User: What chemical problem does this site on the antibiotic biosynthesis monooxygenase from Desulfobacterales pose for a 77-residue minibinder?

Target: MVGLELRILLEKEKRKEFLQAFDLLSKPQDKNDACVQKTLYENVGEDGRFIWVERWKDLKALKNYLISDHYRSLLGVIEVLGELEDMQLVEFKASFDH

Starting binder: MKNLSDEQAIEIASKLFDIFSKSGDPFDGIFKALAKAILESAEKNDEETRKKALRLLLYFAENSPEFGEALKEALNQ

The predicted pose of the binder on its target:
Amino acid sequence: MVGLELRILLEKEKRKEFLQAFDLLSKPQDKNDACVQKTLYENVGEDGRFIWVERWKDLKALKNYLISDHYRSLLGVIEVLGELEDMQLVEFKASFDH
Amino acid sequence: MKNLSDEQAIEIASKLFDIFSKSGDPFDGIFKALAKAILESAEKNDEETRKKALRLLLYFAENSPEFGEALKEALNQ
């Protein structure tokens, strides 16, 4: 199992717009069995700082996603509402996810 | 809608901004933000940002019925 972590800093007072975009972007992915989880974390102590986390079954599925229109749209939302500060691919130890 | 000219894209973005400034739509904030991004990037001659924002509008139009209906209404005005 592999993960995608995006660290996002929103422009001031863009939280509402970002949460609306998260809702819109999450619905198309409900039908993709290779994406097993999407989670949005908000930093309680610092407004506008978020971590967008996705968990995928394998690296092949994640790589296909990263060239998709959906992922480009996610990046587009981040660029319209703020800034992508960091992107990390994370491999989880496979012995935990069987 | 995928082959809009720059002038058409700006006109549509202006209409969308006006519509969603007056709307109670649950997604009015993101609709307005996308329209504003198109207008601001066009004013700055930032073609790449304007094209990215327009592509994002079209993506939501194809994948969100509520957004698609609003976009069609704007085009028919």

Model: The site is mostly helical and mixes nonpolar residues, such as L24, V77 and V80, with charged ones, such as K16, D23 and E79. A binder has to cover the oily surface without stranding charges away from water. This one starts out using a loop and its second and third helices. All structures and outcomes here come from computational prediction, so real binding may differ.

User: Taking that binder as the baseline, would I30->F with K52->Y disrupt binding?

Model: Yes, predicted binding is badly disrupted. In the baseline, I30 on the second helix lies against target Q20 and A21, while K52 on the third forms a salt bridge with target E79. With both rings added, no reliable complex emerges, and either mutation could be responsible.

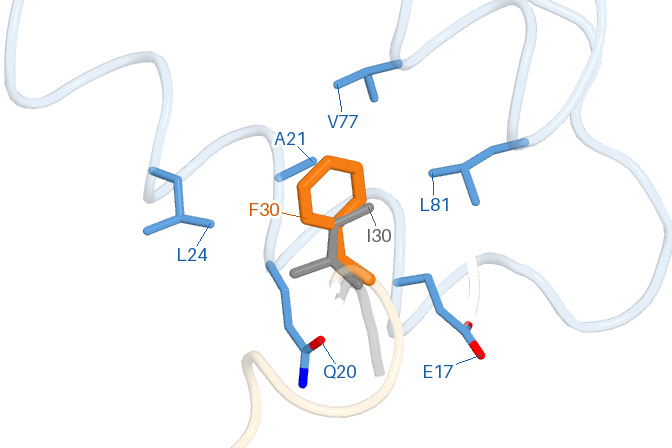
I30->F near target Q20, A21 and L24, with the old side chain gray, the new one orange and target residues blue. The close-ups each come from a single predicted structure, whose polar contacts are dashed; the description keeps to bonds found in a majority of the models.

User: Is the F27->Y version a better binder than the baseline?

Model: Yes, it is predicted to be better, and becomes the baseline. In the binder's loop, F27 rests on target L24. Tyrosine keeps that contact, extends to target Q20 and D23, and hydrogen-bonds to target D23 and K27. A ring tipped with a hydroxyl seems to suit this border between oily and charged surface. Binder F31 also reaches L24, although binder Y59 loses its hydrogen bond to target H70.

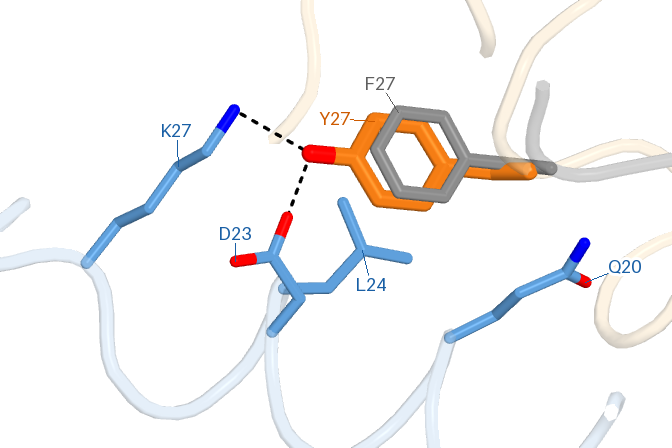
F27->Y with target Q20, D23, L24 and K27.

User: Say whether I30->A, F31->H, A33->D and L56->M together hurt or help.

Model: They hurt predicted binding severely, leaving no dependable placement. Binder I30 had covered target A21 and L81, F31 target L24, and L56 target S73, G76 and V77. Thinning that nonpolar cover may be costly, as may putting aspartate near target E17, but the effects cannot be separated.

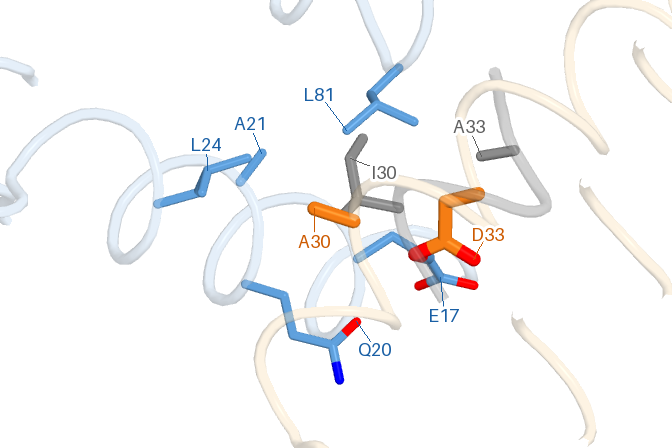
I30->A and A33->D near target E17, A21 and L81.

User: Would I30->F with K52->I disrupt binding?

Model: No, it enhances predicted binding, and both mutations join the baseline. F30 keeps the backbone hydrogen bond to target Q20 and spreads across target E17, A21, L24, V77 and L81. I52 trades the salt bridge for packing against target G76 and E79. Broader nonpolar coverage plausibly outweighs that loss, though binder A37 and F60 also slip off target V80 and V77, respectively. This casts suspicion on Y52 in the first design, which, however, also lacked Y27.

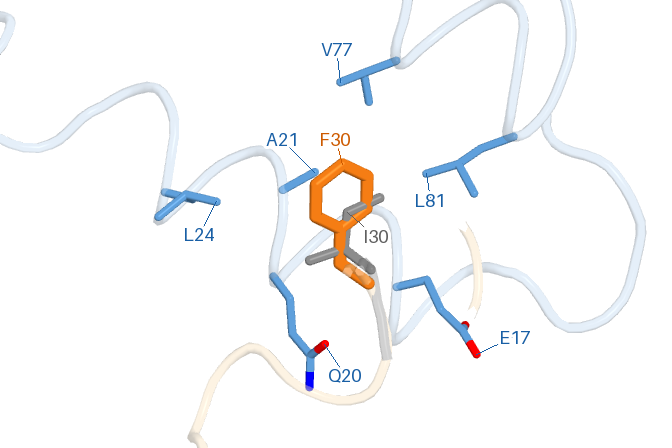
I30->F among target A21, L24, V77 and L81.

User: Does the version with F30->R and I52->N bind better than the baseline?

Model: No, it is predicted to be far poorer, and it docks differently. R30 leaves the phenylalanine's patch to lie against target R72 and L75 and pair with target E79, while N52 makes no lasting contact. The new salt bridge apparently cannot replace the lost nonpolar packing.

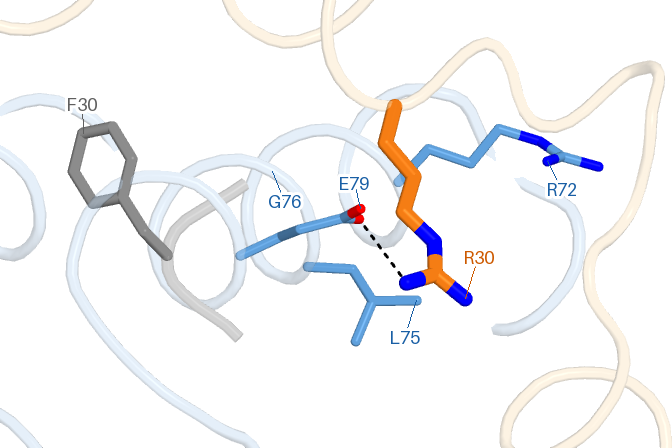
F30->R with target R72, L75 and E79.

User: Does Y27->I hurt or help?

Model: It hurts greatly in the prediction, which finds no convincing complex. Isoleucine can neither hydrogen-bond to target D23 nor lay a flat ring across Q20 and L24. Since phenylalanine supports a bound pose without a hydroxyl, the ring probably matters most.

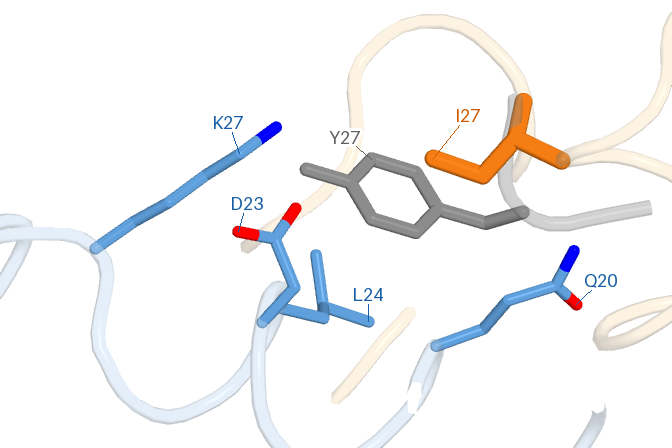
Y27->I near target Q20, D23, L24 and K27.

User: Would A37->P disrupt binding?

Model: Yes, modelled binding suffers heavily. A37 only grazes target V80, and proline loses that touch, while binder F31 comes off target L24. Such a faint contact hardly explains the drop. More likely, proline, lacking a backbone NH, distorts the binder's second helix.

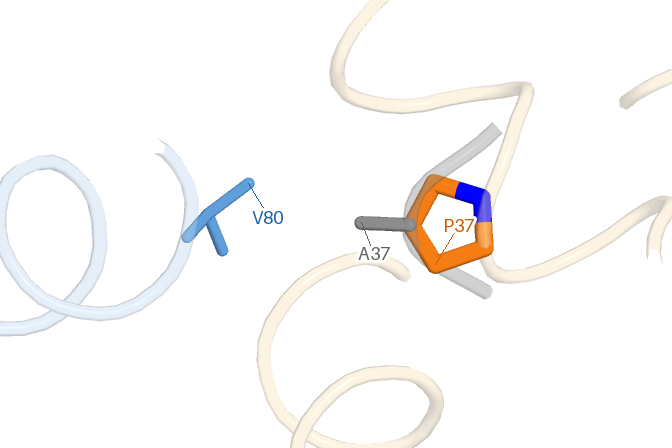
A37->P near target V80.

User: Is a binder carrying D28->Y, I52->Y, L56->V and Y59->F better than the baseline?

Model: No, it is expected to be much poorer, with no trustworthy pose. D28 only brushes target Q20, but the others line the binder's third helix: I52 against target G76 and E79, L56 against S73, G76 and V77, and Y59 against D69 and S73. Y52 again appears in a weak design, though never alone.

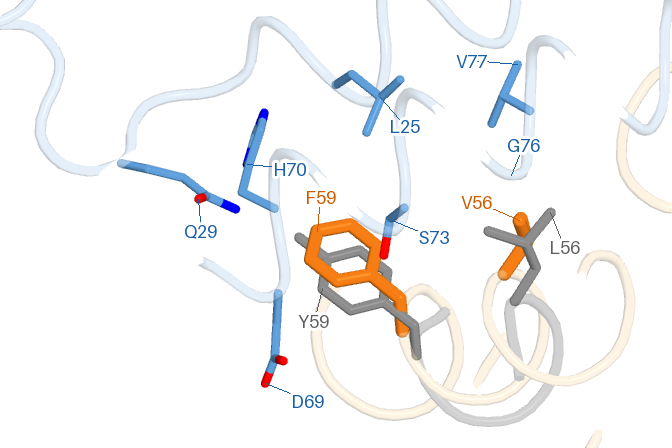
Y59->F and L56->V near target D69, H70, S73 and V77.

User: Say whether P26->E hurts or helps.

Model: Neither: predicted binding is about the same, and the baseline stays. This loop residue hydrogen-bonds to target Q20 through its backbone, which glutamate also does. The new negative charge sits near target D23 without evident cost, perhaps because water screens it.

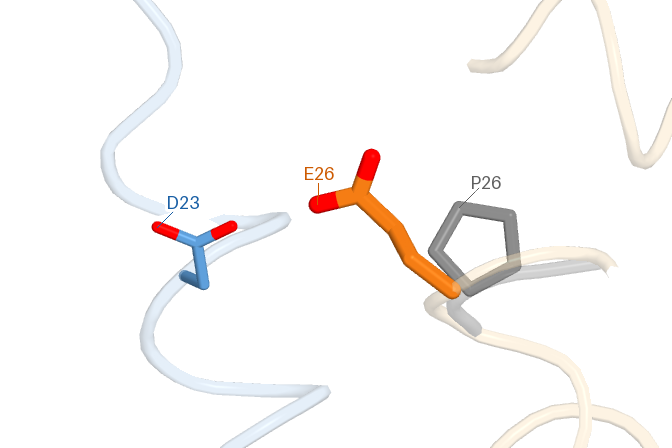
P26->E beside target D23.

User: Would F30->Y with F60->W disrupt binding?

Model: Yes, the prediction worsens sharply and gives no credible complex. Binder F30 sits among target A21, L24, V77 and L81, where a hydroxyl might be buried without a partner. Binder F60 rests on target L24 and L25, where tryptophan might be too large. Either could account for it.

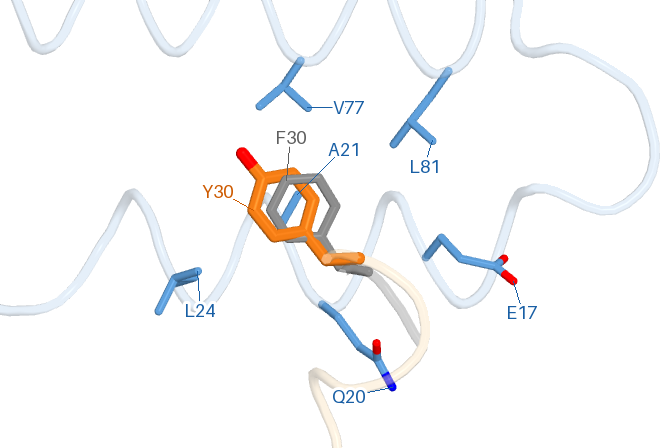
F30->Y near target A21, L24, V77 and L81.

User: Does the D28->Q version bind better than the baseline?

Model: No, they are predicted to be on par, so D28 stays. Both side chains merely skim target Q20. The starting binder's salt bridge from D28 to target K16 is already absent in this baseline, so removing the charge probably costs little.

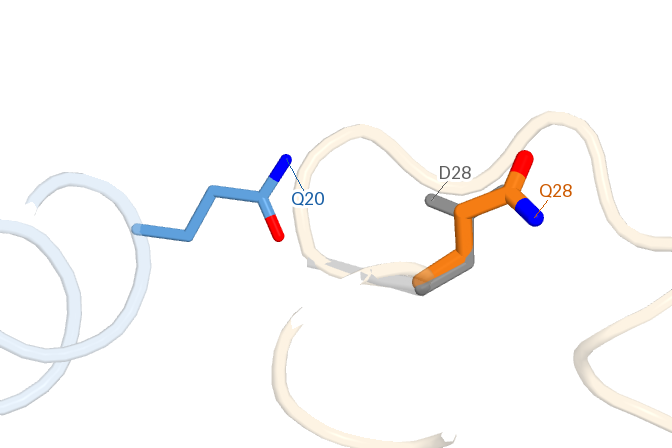
D28->Q beside target Q20.

User: Do G29->S, L34->I, L39->I and S64->H together hurt or help?

Model: They help predicted binding, and all four enter the baseline. S29 retains glycine's backbone hydrogen bond to target Q20 and adds packing against target K16 and E17. H64, in a loop, reaches target L24, which serine did not. Positions 34 and 39 have no lasting target contact before or after, while binder A37 and L56 now meet target V80. The added coverage may explain the gain, but no single mutation can be credited.

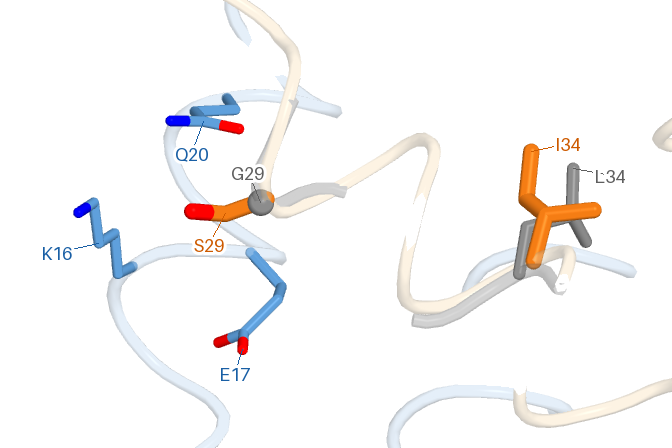
G29->S and L34->I, shown with target K16, E17 and Q20.

User: Would A53->Y with L56->Y disrupt binding?

Model: Yes, computed binding falls steeply, and the binder finds no reliable position. A53 just reaches target V80, and L56 fits against target S73, G76, V77 and V80. The helices lie close together here, so the tyrosines probably lack room.

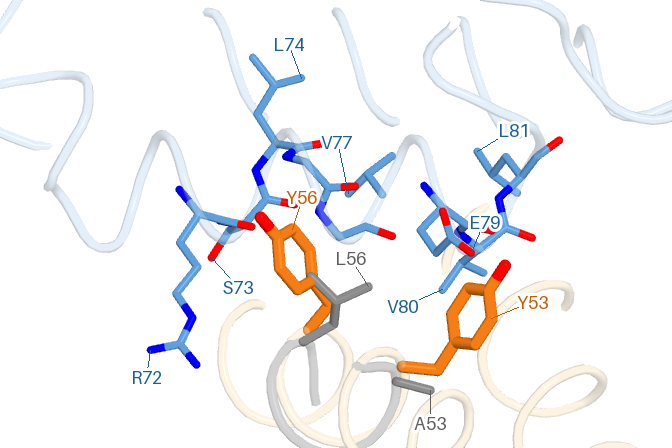
L56->Y and A53->Y near target S73, G76, V77 and V80.

User: Is the version with F31->A, L56->I, N63->R and L71->A better than the baseline?

Model: No, it is predicted to be poorer. A31 gives up the ring's contact with target L24, and I56 keeps target G76, V77 and V80 but loses S73. R63, where asparagine barely reached, gains a backbone hydrogen bond to target Q29. Binder position 71 stays off the interface, though shrinking it could loosen the fold. The lost packing may outweigh the new bond.

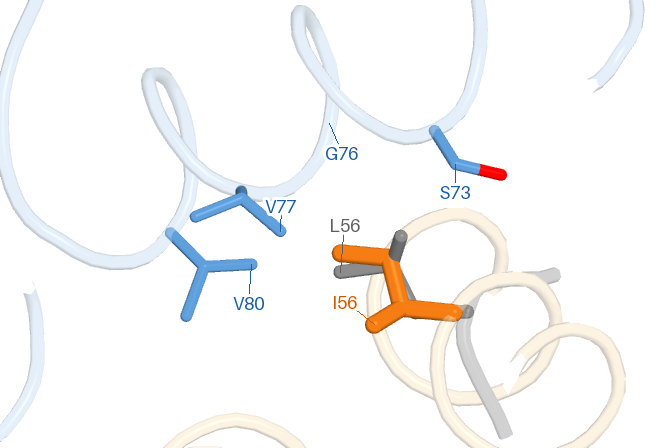
L56->I with target S73, G76, V77 and V80.

User: Say whether F31->E, A37->T, I52->V and R55->H together hurt or help.

Model: They hurt predicted binding considerably, and the binder shifts. E31 exchanges packing on target L24 for a likely repulsive approach to target D69. H55 loses arginine's salt bridge to D69 and its contact with target R72. The shorter V52 leaves target G76 and scarcely reaches E79, while T37 still meets target V80. Binder Y27 also loses its hydrogen bond to target K27. Several losses coincide, so the blame cannot be assigned.

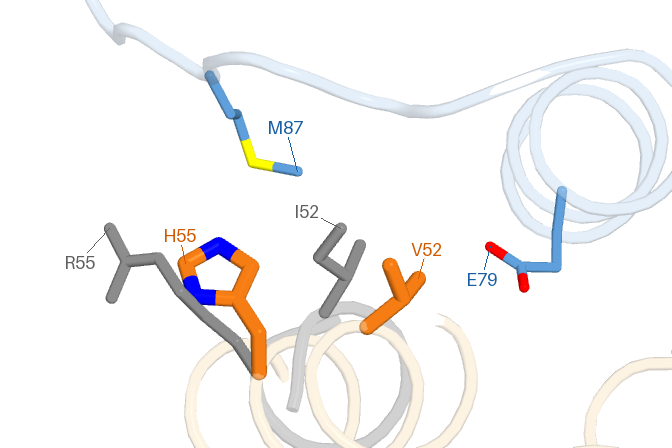
I52->V and R55->H, shown with target E79 and M87.

User: Would P26->Q, F30->T, A33->H and F60->Y disrupt binding?

Model: Yes, predicted binding is far weaker, with no convincing arrangement. Threonine is small and polar for F30's patch around target A21, V77 and L81. H33 might crowd target E17, and Y60 brings a hydroxyl toward target L24 and L25. Binder position 26 tolerates glutamate, so Q26 seems the least likely cause.

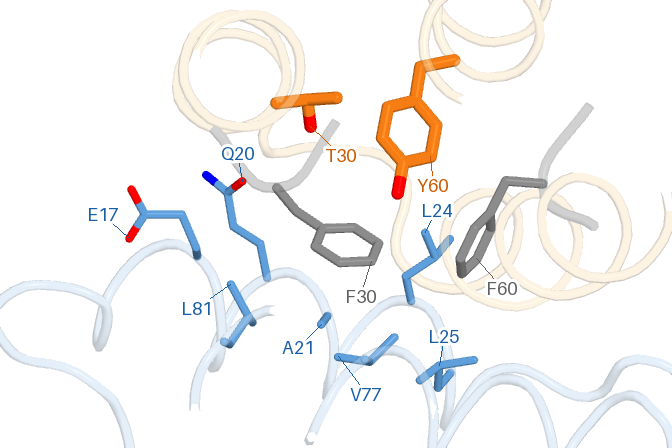
F30->T and F60->Y near target A21, L24, L25 and L81.

User: Does the version with F20->L and A37->K bind better than the baseline?

Model: No, the prediction puts them level, and the baseline stays. Binder position 20, on the first helix, has no lasting target contact either way. K37 keeps alanine's contact with target V80 and adds a salt bridge to target E11, without evident benefit, perhaps because exposed charges are already well hydrated.

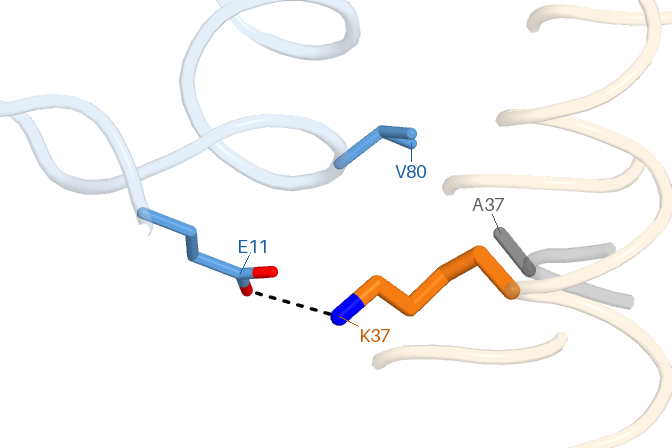
A37->K with target E11 and V80.

User: Which design is best overall?

Model: The one combining F27->Y, G29->S, I30->F, L34->I, L39->I, K52->I and S64->H. It is predicted to bind far better than the starting binder, with a confidently modelled interface.

Final binder: MKNLSDEQAIEIASKLFDIFSKSGDPYDSFFKAIAKAIIESAEKNDEETRKIALRLLLYFAENHPEFGEALKEALNQ

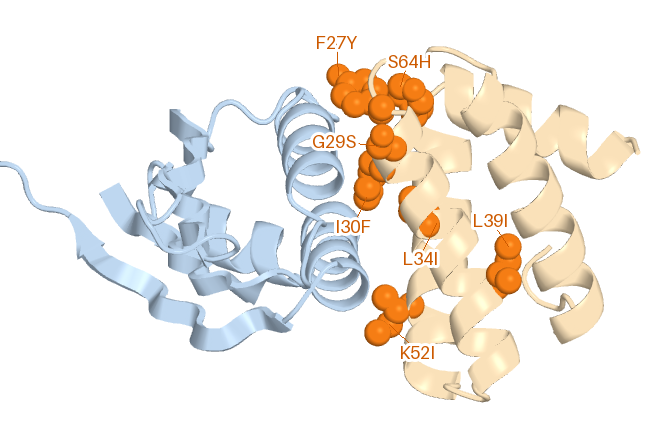
The final complex, with the target pale blue, the binder pale orange and side chains that differ from the start as orange spheres.

User: What does this target want from a binder?

Model: The predictions favor a nonpolar center with well-placed polar groups around it. Binder F30 covers target A21, L24, V77 and L81, while F31 and F60 flank target L24. L56 and I52 lie against the target helix around G76. At binder position 27, an aromatic ring is favored, preferably tyrosine, whose hydroxyl can reach target D23 and K27.

Around that center, the backbone of binder residues 26, 29 and 30 hydrogen-bonds to target Q20. Binder R55 pairs with target D69, Y59 hydrogen-bonds to target H70, and S29 and H64 extend the coverage, although none is tested alone. Binder positions 26 and 28 tolerate the polar replacements tried, and an extra salt bridge from 37 brings no clear gain.

The clearest things to avoid are isoleucine at binder position 27 and proline at 37. Designs with small or polar residues at 30 or 31, tyrosine at 52, 53 or 56, or tyrosine or tryptophan at 60 are also predicted to bind worse, though those mutations always come alongside others.